Scientist: The target is Gp196 from Wphvirus: MRQQKETSICLICEEFNQDTLTLTKSSNTSDLKLEFVFIRDVKGSRHKRIKYTLLLDKKEENILYDYIDGVNSDNSIRFDDGANDLEISLNNWNRTITLSINSNDIIASQDNKQTILDLLDWRM
The starting antibody Fv is: VH: QVQLLESGAVLARPGTSVKISCKASGFTFTEGTMHWVKQRPGQGLEWIGGNLLRKGKIMYDPKFQGRVTITADTSTSTVFMELSSLRSEDTAVYYCARSGRLIFYYWGQGTLVTVSS VL: DIQMTQSPSSLSASVGDRVTITCKASQDIDNYLSWYQQKPEKAPKSLIYYAYSLADGVPSRFSGSGSGTDYTLTISSLQPEDFATYYCLQHYSYPLTFGGGTKVEIK

Backbone model:
């Protein structure tokens, strides 16, 4: 392939009707896209898919990098684009990353830190 | 609680070497970049070099290249700076600092190195 | 190497004054500029990152502005604890470079 416009990773990948989180970095912009998909039960046998998409600009991406890297030791970081409210926290006791968007949680392992940091390392 | 604790003051003679340390606690050692910053008495801040700990990449200001060696010991969570061929203009306080991409989040207390004959 | 020209090198001011300090970069640094406060015999303290964002715990009387090559630190109403030396730092590219510093003294 001569050029990829986007590089994506999934922290929680869809295999069988589960909540998912995908991070996509475009080679043409500094923006980072976070896509959350939540599967929720409704009455009967039906499932509802709720999707949230948040774009982080260059400053916000660097905030995320410093937090996931751990050099920023705050309890949490927060991004708000007017439509979405995302809070991210690391829990070192159980080695999790909690991403809470509009009061819906994705819980990933801190084993994913390196994958996230590698996605964000395009400047270096 | 994050802390950068530097080694004690040093009195050295011209032409010798000094190695000072910066011990990190309260965070995973491989996080961020560790920097060394020089400040001569009554003067401004001057960046010497840094160690991007996650990748082990070391960078130097060209004016210090050749006389300064920055190293790290992950087993003790300690970063070192060795300055050789000491001169009187090397008399300064040397700070270690920890940064991410945005800011120097933490600073050590500084190590005074005095070079006198 | 990117040169940082900070001005003034010193100033005298009274409590309550508005203080403005500038840094000019020799090239566009894309807001990769931070501001630090240093009191005598103390390590620097981080004030502003990404040109305009306050570091944690920094009073709202501090603000940063600018873009490209020209950046400004403003103290809207100087307090007794603000008498110190201030430095800008570019971290757009290595080697990192500080401005020459601005000493803010009591009038």
């Amino acid at each position: 392939m001569r050029q990829q416009k986007e590089t994506s990773i999934c922290l929680i990948c869809e295999e069988f009707n589960q909540d998912t989180l995908t991070l996509t970095k475009s080679s043409n912009t500094s923006d980072l896209k976070l896509e959350f998909v939540f599967i929720r039960d409704v009455k009967g046998s039906r499932h509802k898919r709720i999707k949230y998409t948040l774009l982080l600009d260059k400053k916000e991406e660097n905030i995320l990098y410093d937090y996931i890297d751990g050099v920023n030791s705050d309890n949490s970081i927060r991004f708000d684009d007017g439509a979405n409210d995302l809070e991210i926290s690391l829990n070192n006791w159980n080695r999790t990353i909690t991403l809470s968007i509009n009061s819906n949680d994705i819980i990933a392992s801190q084993d994913n830190k390196q994958t996230i940091l590698d996605l964000l390392d395009w400047r270096m | 609680q994050v802390q950068l604790l530097e080694s004690g003051a040093v009195l050295a003679r011209p032409g010798t070497s000094v190695k000072i340390s910066c011990k990190a606690s309260g965070f995973t050692f491989t996080e961020g970049t560790m920097h060394w910053v020089k400040q001569r008495p009554g003067q401004g801040l001057e960046w010497i070099g840094g160690n991007l700990l996650r990748k082990g990449k070391i960078m130097y200001d060209p004016k210090f290249q050749g006389r300064v060696t920055i190293t790290a010991d992950t087993s003790t969570s300690t970063v070192f700076m060795e300055l050789s061929s000491l001169r009187s203009e090397d008399t300064a306080v040397y700070y270690c600092a920890r940064s991410g991409r945005l800011i120097f989040y933490y600073w050590g207390q500084g190590t005074l190195v005095t070079v006198s004959s | 190497d990117i040169q940082m020209t900070q001005s003034p090198s010193s100033l005298s001011a009274s409590v309550g004054d508005r203080v403005t300090i500038t840094c000019k970069a020799s090239q566009d640094i894309d807001n990769y500029l931070s501001w630090y406060q240093q009191k005598p015999e103390k390590a620097p303290k981080s004030l502003i990152y990404y040109a305009y964002s306050l570091a944690d715990g920094v009073p709202s009387r501090f603000s940063g502005s600018g873009s490209g090559t020209d950046y400004t630190l403003t103290i809207s109403s100087l307090q007794p604890e603000d008498f110190a030396t201030y430095y800008c730092l570019q971290h757009y590219s290595y080697p990192l470079t500080f401005g020459g510093g601005t000493k803010v003294e009591i009038k």

Colleague: Every structure and binding outcome here is a prediction, with no measurement behind it.

Scientist: Numbering each chain sequentially, light-chain Y50 in CDR-L2 rests against target K59. Before I order Y50D, does it hurt binding?

Colleague: Yes, predicted binding suffers badly, and the model cannot place the antibody with confidence. An acid beside a lysine sounds attractive, but a broad ring against the lysine's hydrocarbon stem probably matters more. The starting sequence remains the working design.

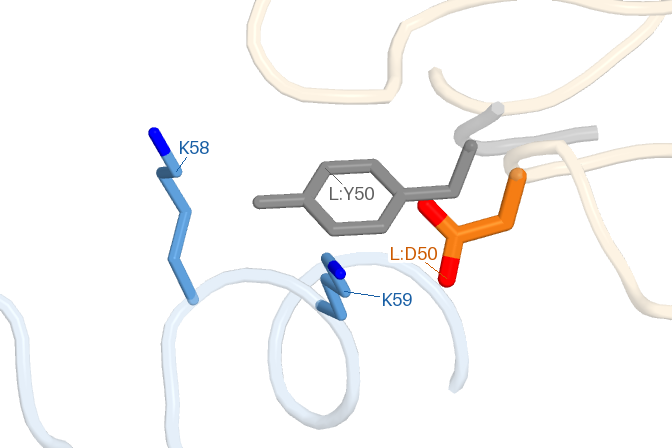
Light-chain Y50D beside target K58 and K59, with the old side chain gray, the new one orange and target residues blue. These views use one predicted model apiece and draw its polar contacts as dashes; the text counts only contacts that most of the models share.

Scientist: Heavy-chain R101 in CDR-H3 forms a salt bridge with target D121, lies against Y65, and hydrogen-bonds to N62, the L120 backbone and, through its own backbone, D66. Is R101N likely to strengthen binding?

Colleague: No, it probably weakens it greatly. No reliable pose emerges. Asparagine presumably lacks the reach and charge to link the target's two helical stretches as arginine does.

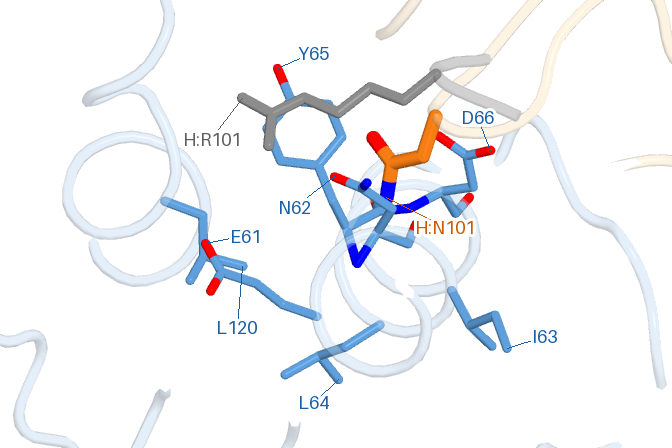
Heavy-chain R101N, overlaid on the earlier pose, near target N62, Y65, D66 and L120.

Scientist: Heavy-chain Y106 in CDR-H3 only grazes target V71 and S73. Characterise the effect of Y106N.

Colleague: Favourable: predicted binding improves. The asparagine makes no lasting contact with the target, so the contacts don't explain the gain. This mutant becomes the working design.

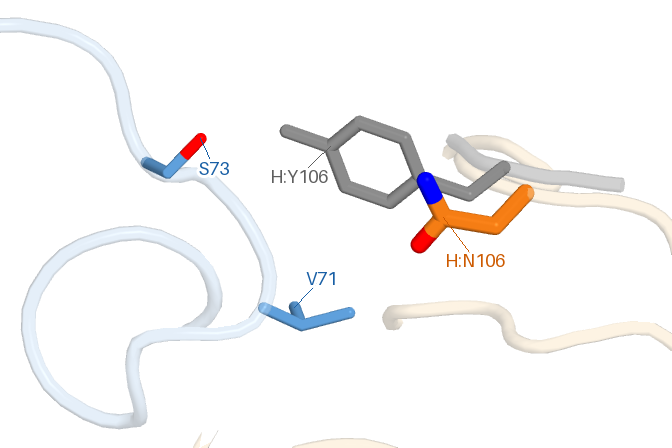
Heavy-chain Y106N near target V71 and S73.

Scientist: Light-chain Y32 in CDR-L1 hydrogen-bonds to target N62. Could Y32A give a tighter hold?

Colleague: No, the predicted hold stays similar. Alanine loses steady contact with the target, which suggests that this hydrogen bond is dispensable. The working design keeps its tyrosine.

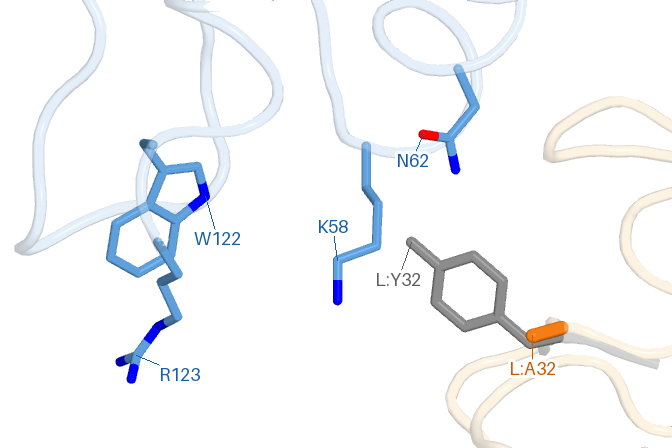
Light-chain Y32A near target K58, N62, W122 and R123.

Scientist: Heavy-chain R98 in CDR-H3 leans on target V71. After R98V, how well does the antibody bind?

Colleague: Probably far less well than before. Valine only brushes V71, so its hydrophobicity seems of little use without arginine's length. That is a small contact for so large a loss; R98 may also support the shape of its loop.

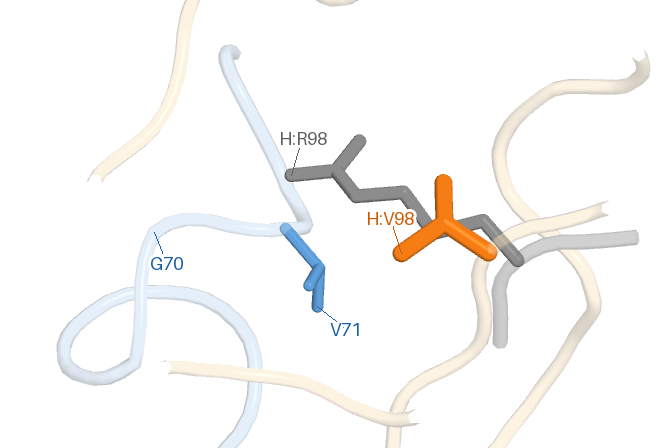
Heavy-chain R98V near target G70 and V71.

Scientist: Heavy-chain R54 in CDR-H2 lies against target L117 and forms salt bridges with D118 and D121. Would R54K hurt binding?

Colleague: Yes, binding is predicted to suffer. Lysine keeps the L117 contact but pairs with target D69 in place of D118 and D121. Charge alone seems insufficient: arginine's broad guanidinium group is probably better at spanning those neighbouring acids.

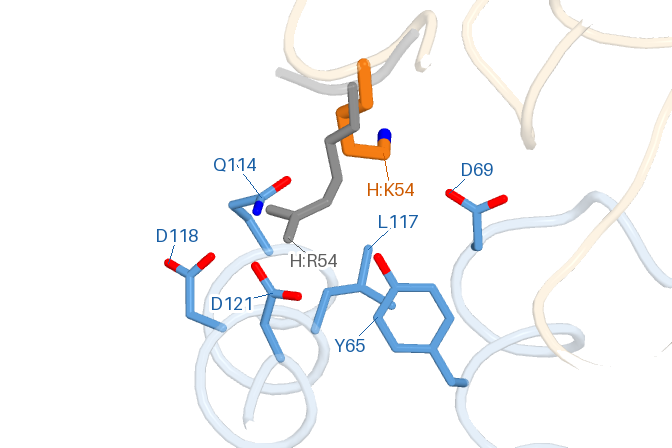
Heavy-chain R54K among target D69, L117, D118 and D121.

Scientist: Heavy-chain L102 in CDR-H3 nestles against target N62 and I63, and its backbone hydrogen-bonds to D66. Is L102H likely to strengthen binding?

Colleague: No, it probably weakens it severely, and the modelled pose becomes uncertain. A rigid, polar ring may fit poorly where leucine meets the nonpolar I63.

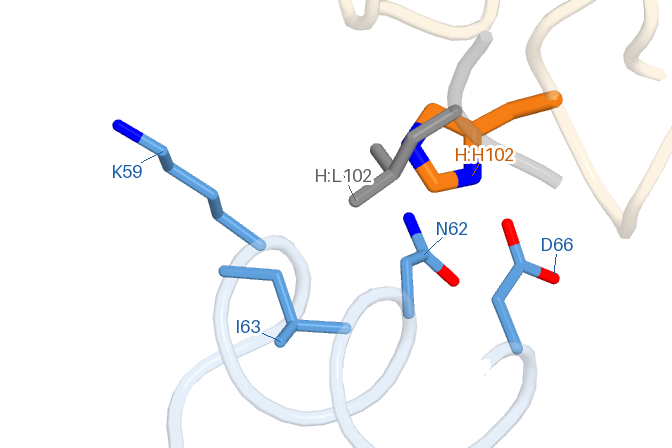
Heavy-chain L102H near target N62, I63 and D66.

Scientist: How would you characterise L102M, replacing that same leucine?

Colleague: Neutral: predicted binding is essentially unaltered. Methionine still meets target N62 and I63 and also reaches K59, although the backbone bond to D66 drops away and heavy-chain Y105 no longer presses against D66. A long, flexible hydrophobic side chain seems an adequate substitute, but the working design retains leucine.

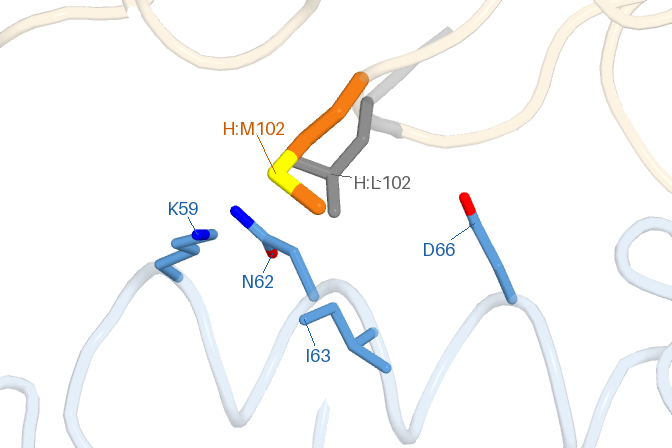
Heavy-chain L102M near target K59, N62, I63 and D66.

Scientist: Could L102D at that position give a tighter hold?

Colleague: No, a looser hold is predicted. Aspartate touches and hydrogen-bonds to target N62 but loses I63 and the backbone bond to D66. Heavy-chain R101 also loses its salt bridge with D121. The new polar contact apparently cannot repay the lost hydrophobic fit, and an acid near D66 may be unwelcome.

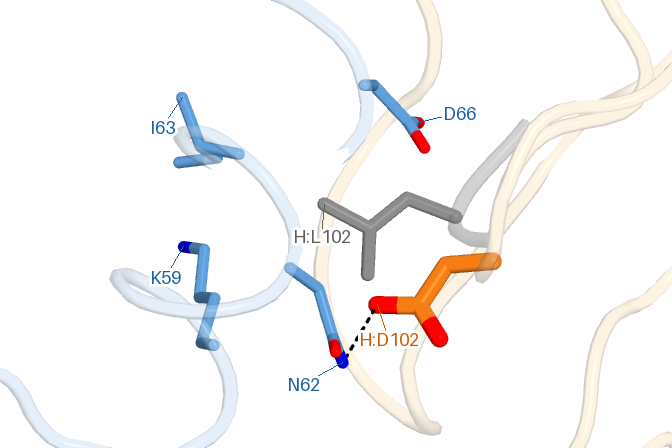
Heavy-chain L102D near target N62, I63 and D66.

Scientist: Back to light-chain Y32 and its hydrogen bond to target N62. How well does the antibody bind after Y32K?

Colleague: Probably less well than before. Lysine finds no stable partner on the target. Alanine gives up the same bond without a predicted cost, so the likelier problem is adding positive charge near target K58 and R123.

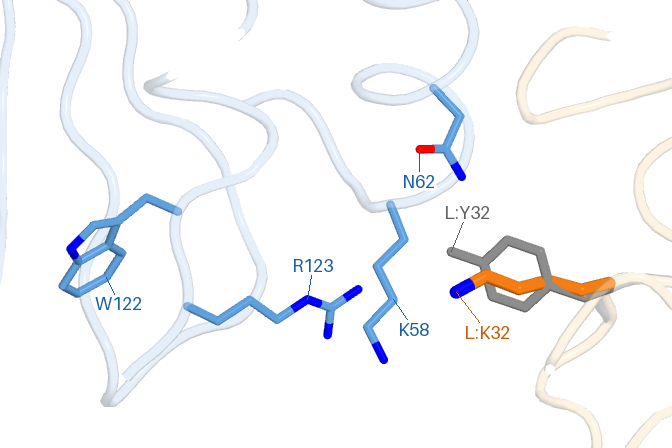
Light-chain Y32K near target K58, N62 and R123.

Scientist: Light-chain S53 in CDR-L2 hydrogen-bonds to target K59. Before S53P goes on the order sheet, does it hurt binding?

Colleague: No, it is predicted to be essentially neutral. Proline has no hydroxyl and only skims K59, so that bond probably contributes little. Serine stays in the working design.

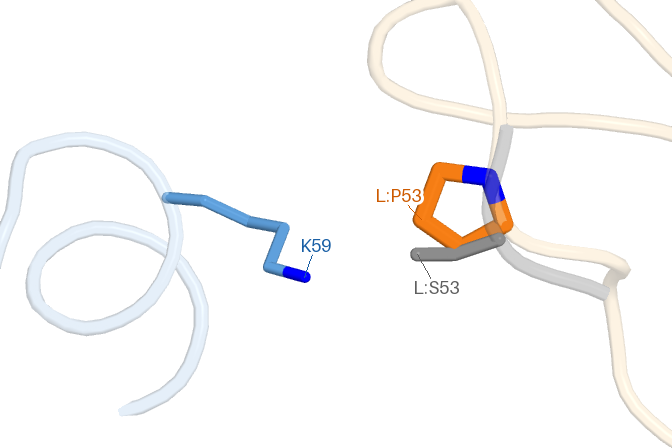
Light-chain S53P beside target K59.

Scientist: Returning to heavy-chain L102, against target N62 and I63, is L102V likely to strengthen binding?

Colleague: No, it probably weakens it. Valine makes only faint contact with N62, losing I63 and the backbone bond to D66, and the salt bridge from heavy-chain R101 to D121 goes too. Taken with the other mutants here, this suggests the position needs length as well as hydrophobicity.

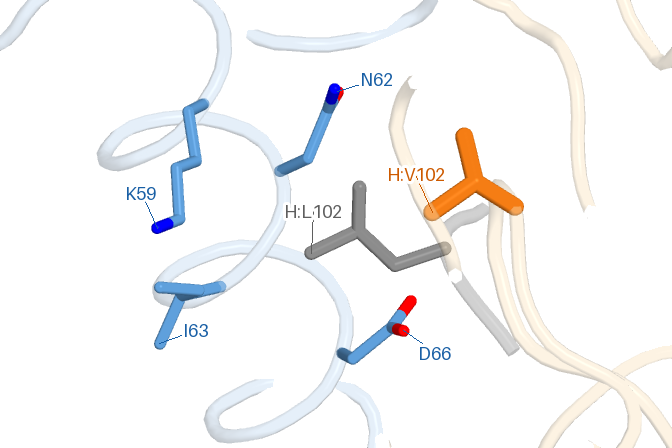
Heavy-chain L102V near target N62, I63 and D66.

Scientist: Heavy-chain E31 in CDR-H1 sits against target D69 and G70. Characterise the effect of E31N.

Colleague: Unfavourable: predicted binding suffers. Asparagine keeps those contacts and even adds a hydrogen bond to the D69 backbone, so the contacts don't account for the decline.

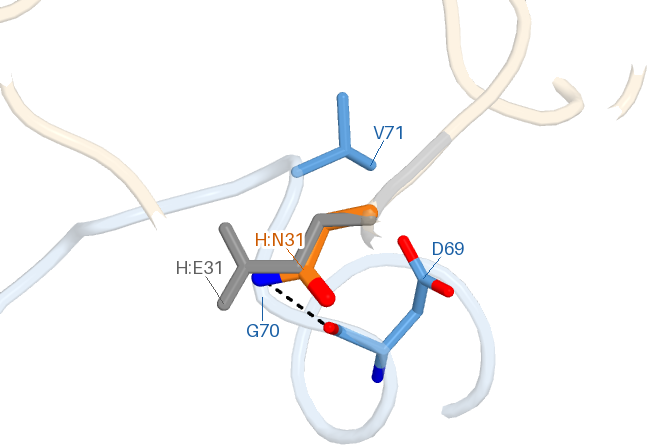
Heavy-chain E31N near target D69, G70 and V71.

Scientist: Could E31Q, at the same spot, tighten the hold?

Colleague: No, the hold is expected to stay similar. Glutamine still sits against target D69 and G70, though heavy-chain Y105 stops pressing against D66. Glutamine shares glutamate's length and asparagine is shorter, so length may matter more here than charge. The working design keeps E31.

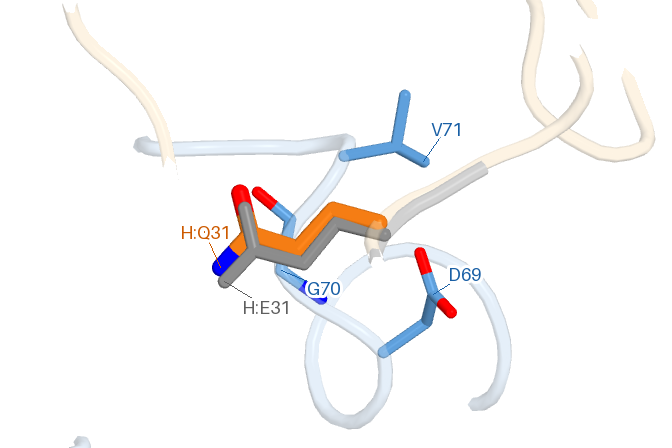
Heavy-chain E31Q near target D69, G70 and V71.

Scientist: Light-chain Y50 still rests against target K59. After Y50W, how well does the antibody bind?

Colleague: Probably better than before. Tryptophan lies against both K58 and K59. Its larger ring likely covers more of the lysine stems and may attract their charged tips, which also fits the poor result with aspartate. The mutation joins the working design.

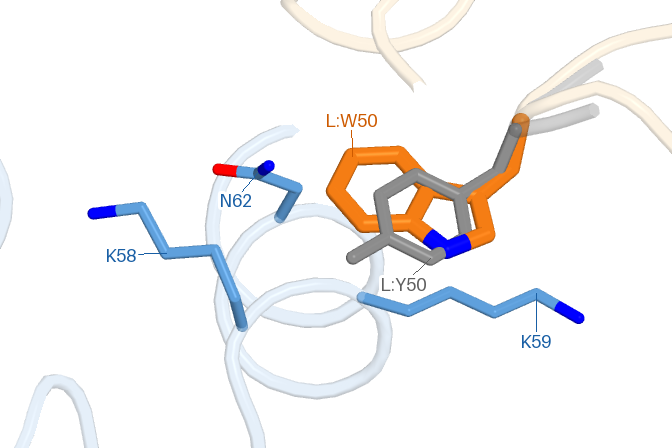
Light-chain Y50W near target K58, K59 and N62.

Scientist: Which design is best overall?

Colleague: The one combining heavy-chain Y106N and light-chain Y50W. It is predicted to bind far better than the start, with a confidently modelled interface. Its sequence is: VH: QVQLLESGAVLARPGTSVKISCKASGFTFTEGTMHWVKQRPGQGLEWIGGNLLRKGKIMYDPKFQGRVTITADTSTSTVFMELSSLRSEDTAVYYCARSGRLIFYNWGQGTLVTVSS VL: DIQMTQSPSSLSASVGDRVTITCKASQDIDNYLSWYQQKPEKAPKSLIYWAYSLADGVPSRFSGSGSGTDYTLTISSLQPEDFATYYCLQHYSYPLTFGGGTKVEIK

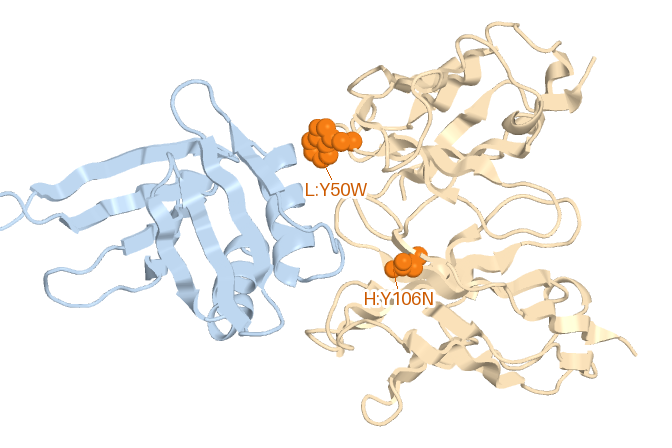
The final complex, with the target pale blue, the antibody pale orange and the side chains that differ from the start as orange spheres.

Scientist: What does this target want from a binder?

Colleague: The predictions favour long, positive side chains facing its acids: arginine at heavy-chain 101 for D121, and at 54 for D118 and D121. They also favour keeping heavy-chain R98 by target V71, and leucine or methionine at heavy-chain 102 against N62 and I63. Target K58 and K59 suit a large aromatic at light-chain 50, with tryptophan the best of those tried.

Heavy-chain 31 takes glutamate or glutamine, and 106 does better with asparagine than tyrosine, for unclear reasons. Heavy-chain G32, K55 and Y105 also bond to target D69, D121 and D66 respectively, but no mutant tests them. The side-chain hydrogen bonds from light-chain 32 and 53 each look expendable.

The predictions argue against replacing those arginines with shorter side chains, even lysine at heavy-chain 54, and against short or polar residues at heavy-chain 102. They also disfavour asparagine at heavy-chain 31, aspartate at light-chain 50 and lysine at light-chain 32.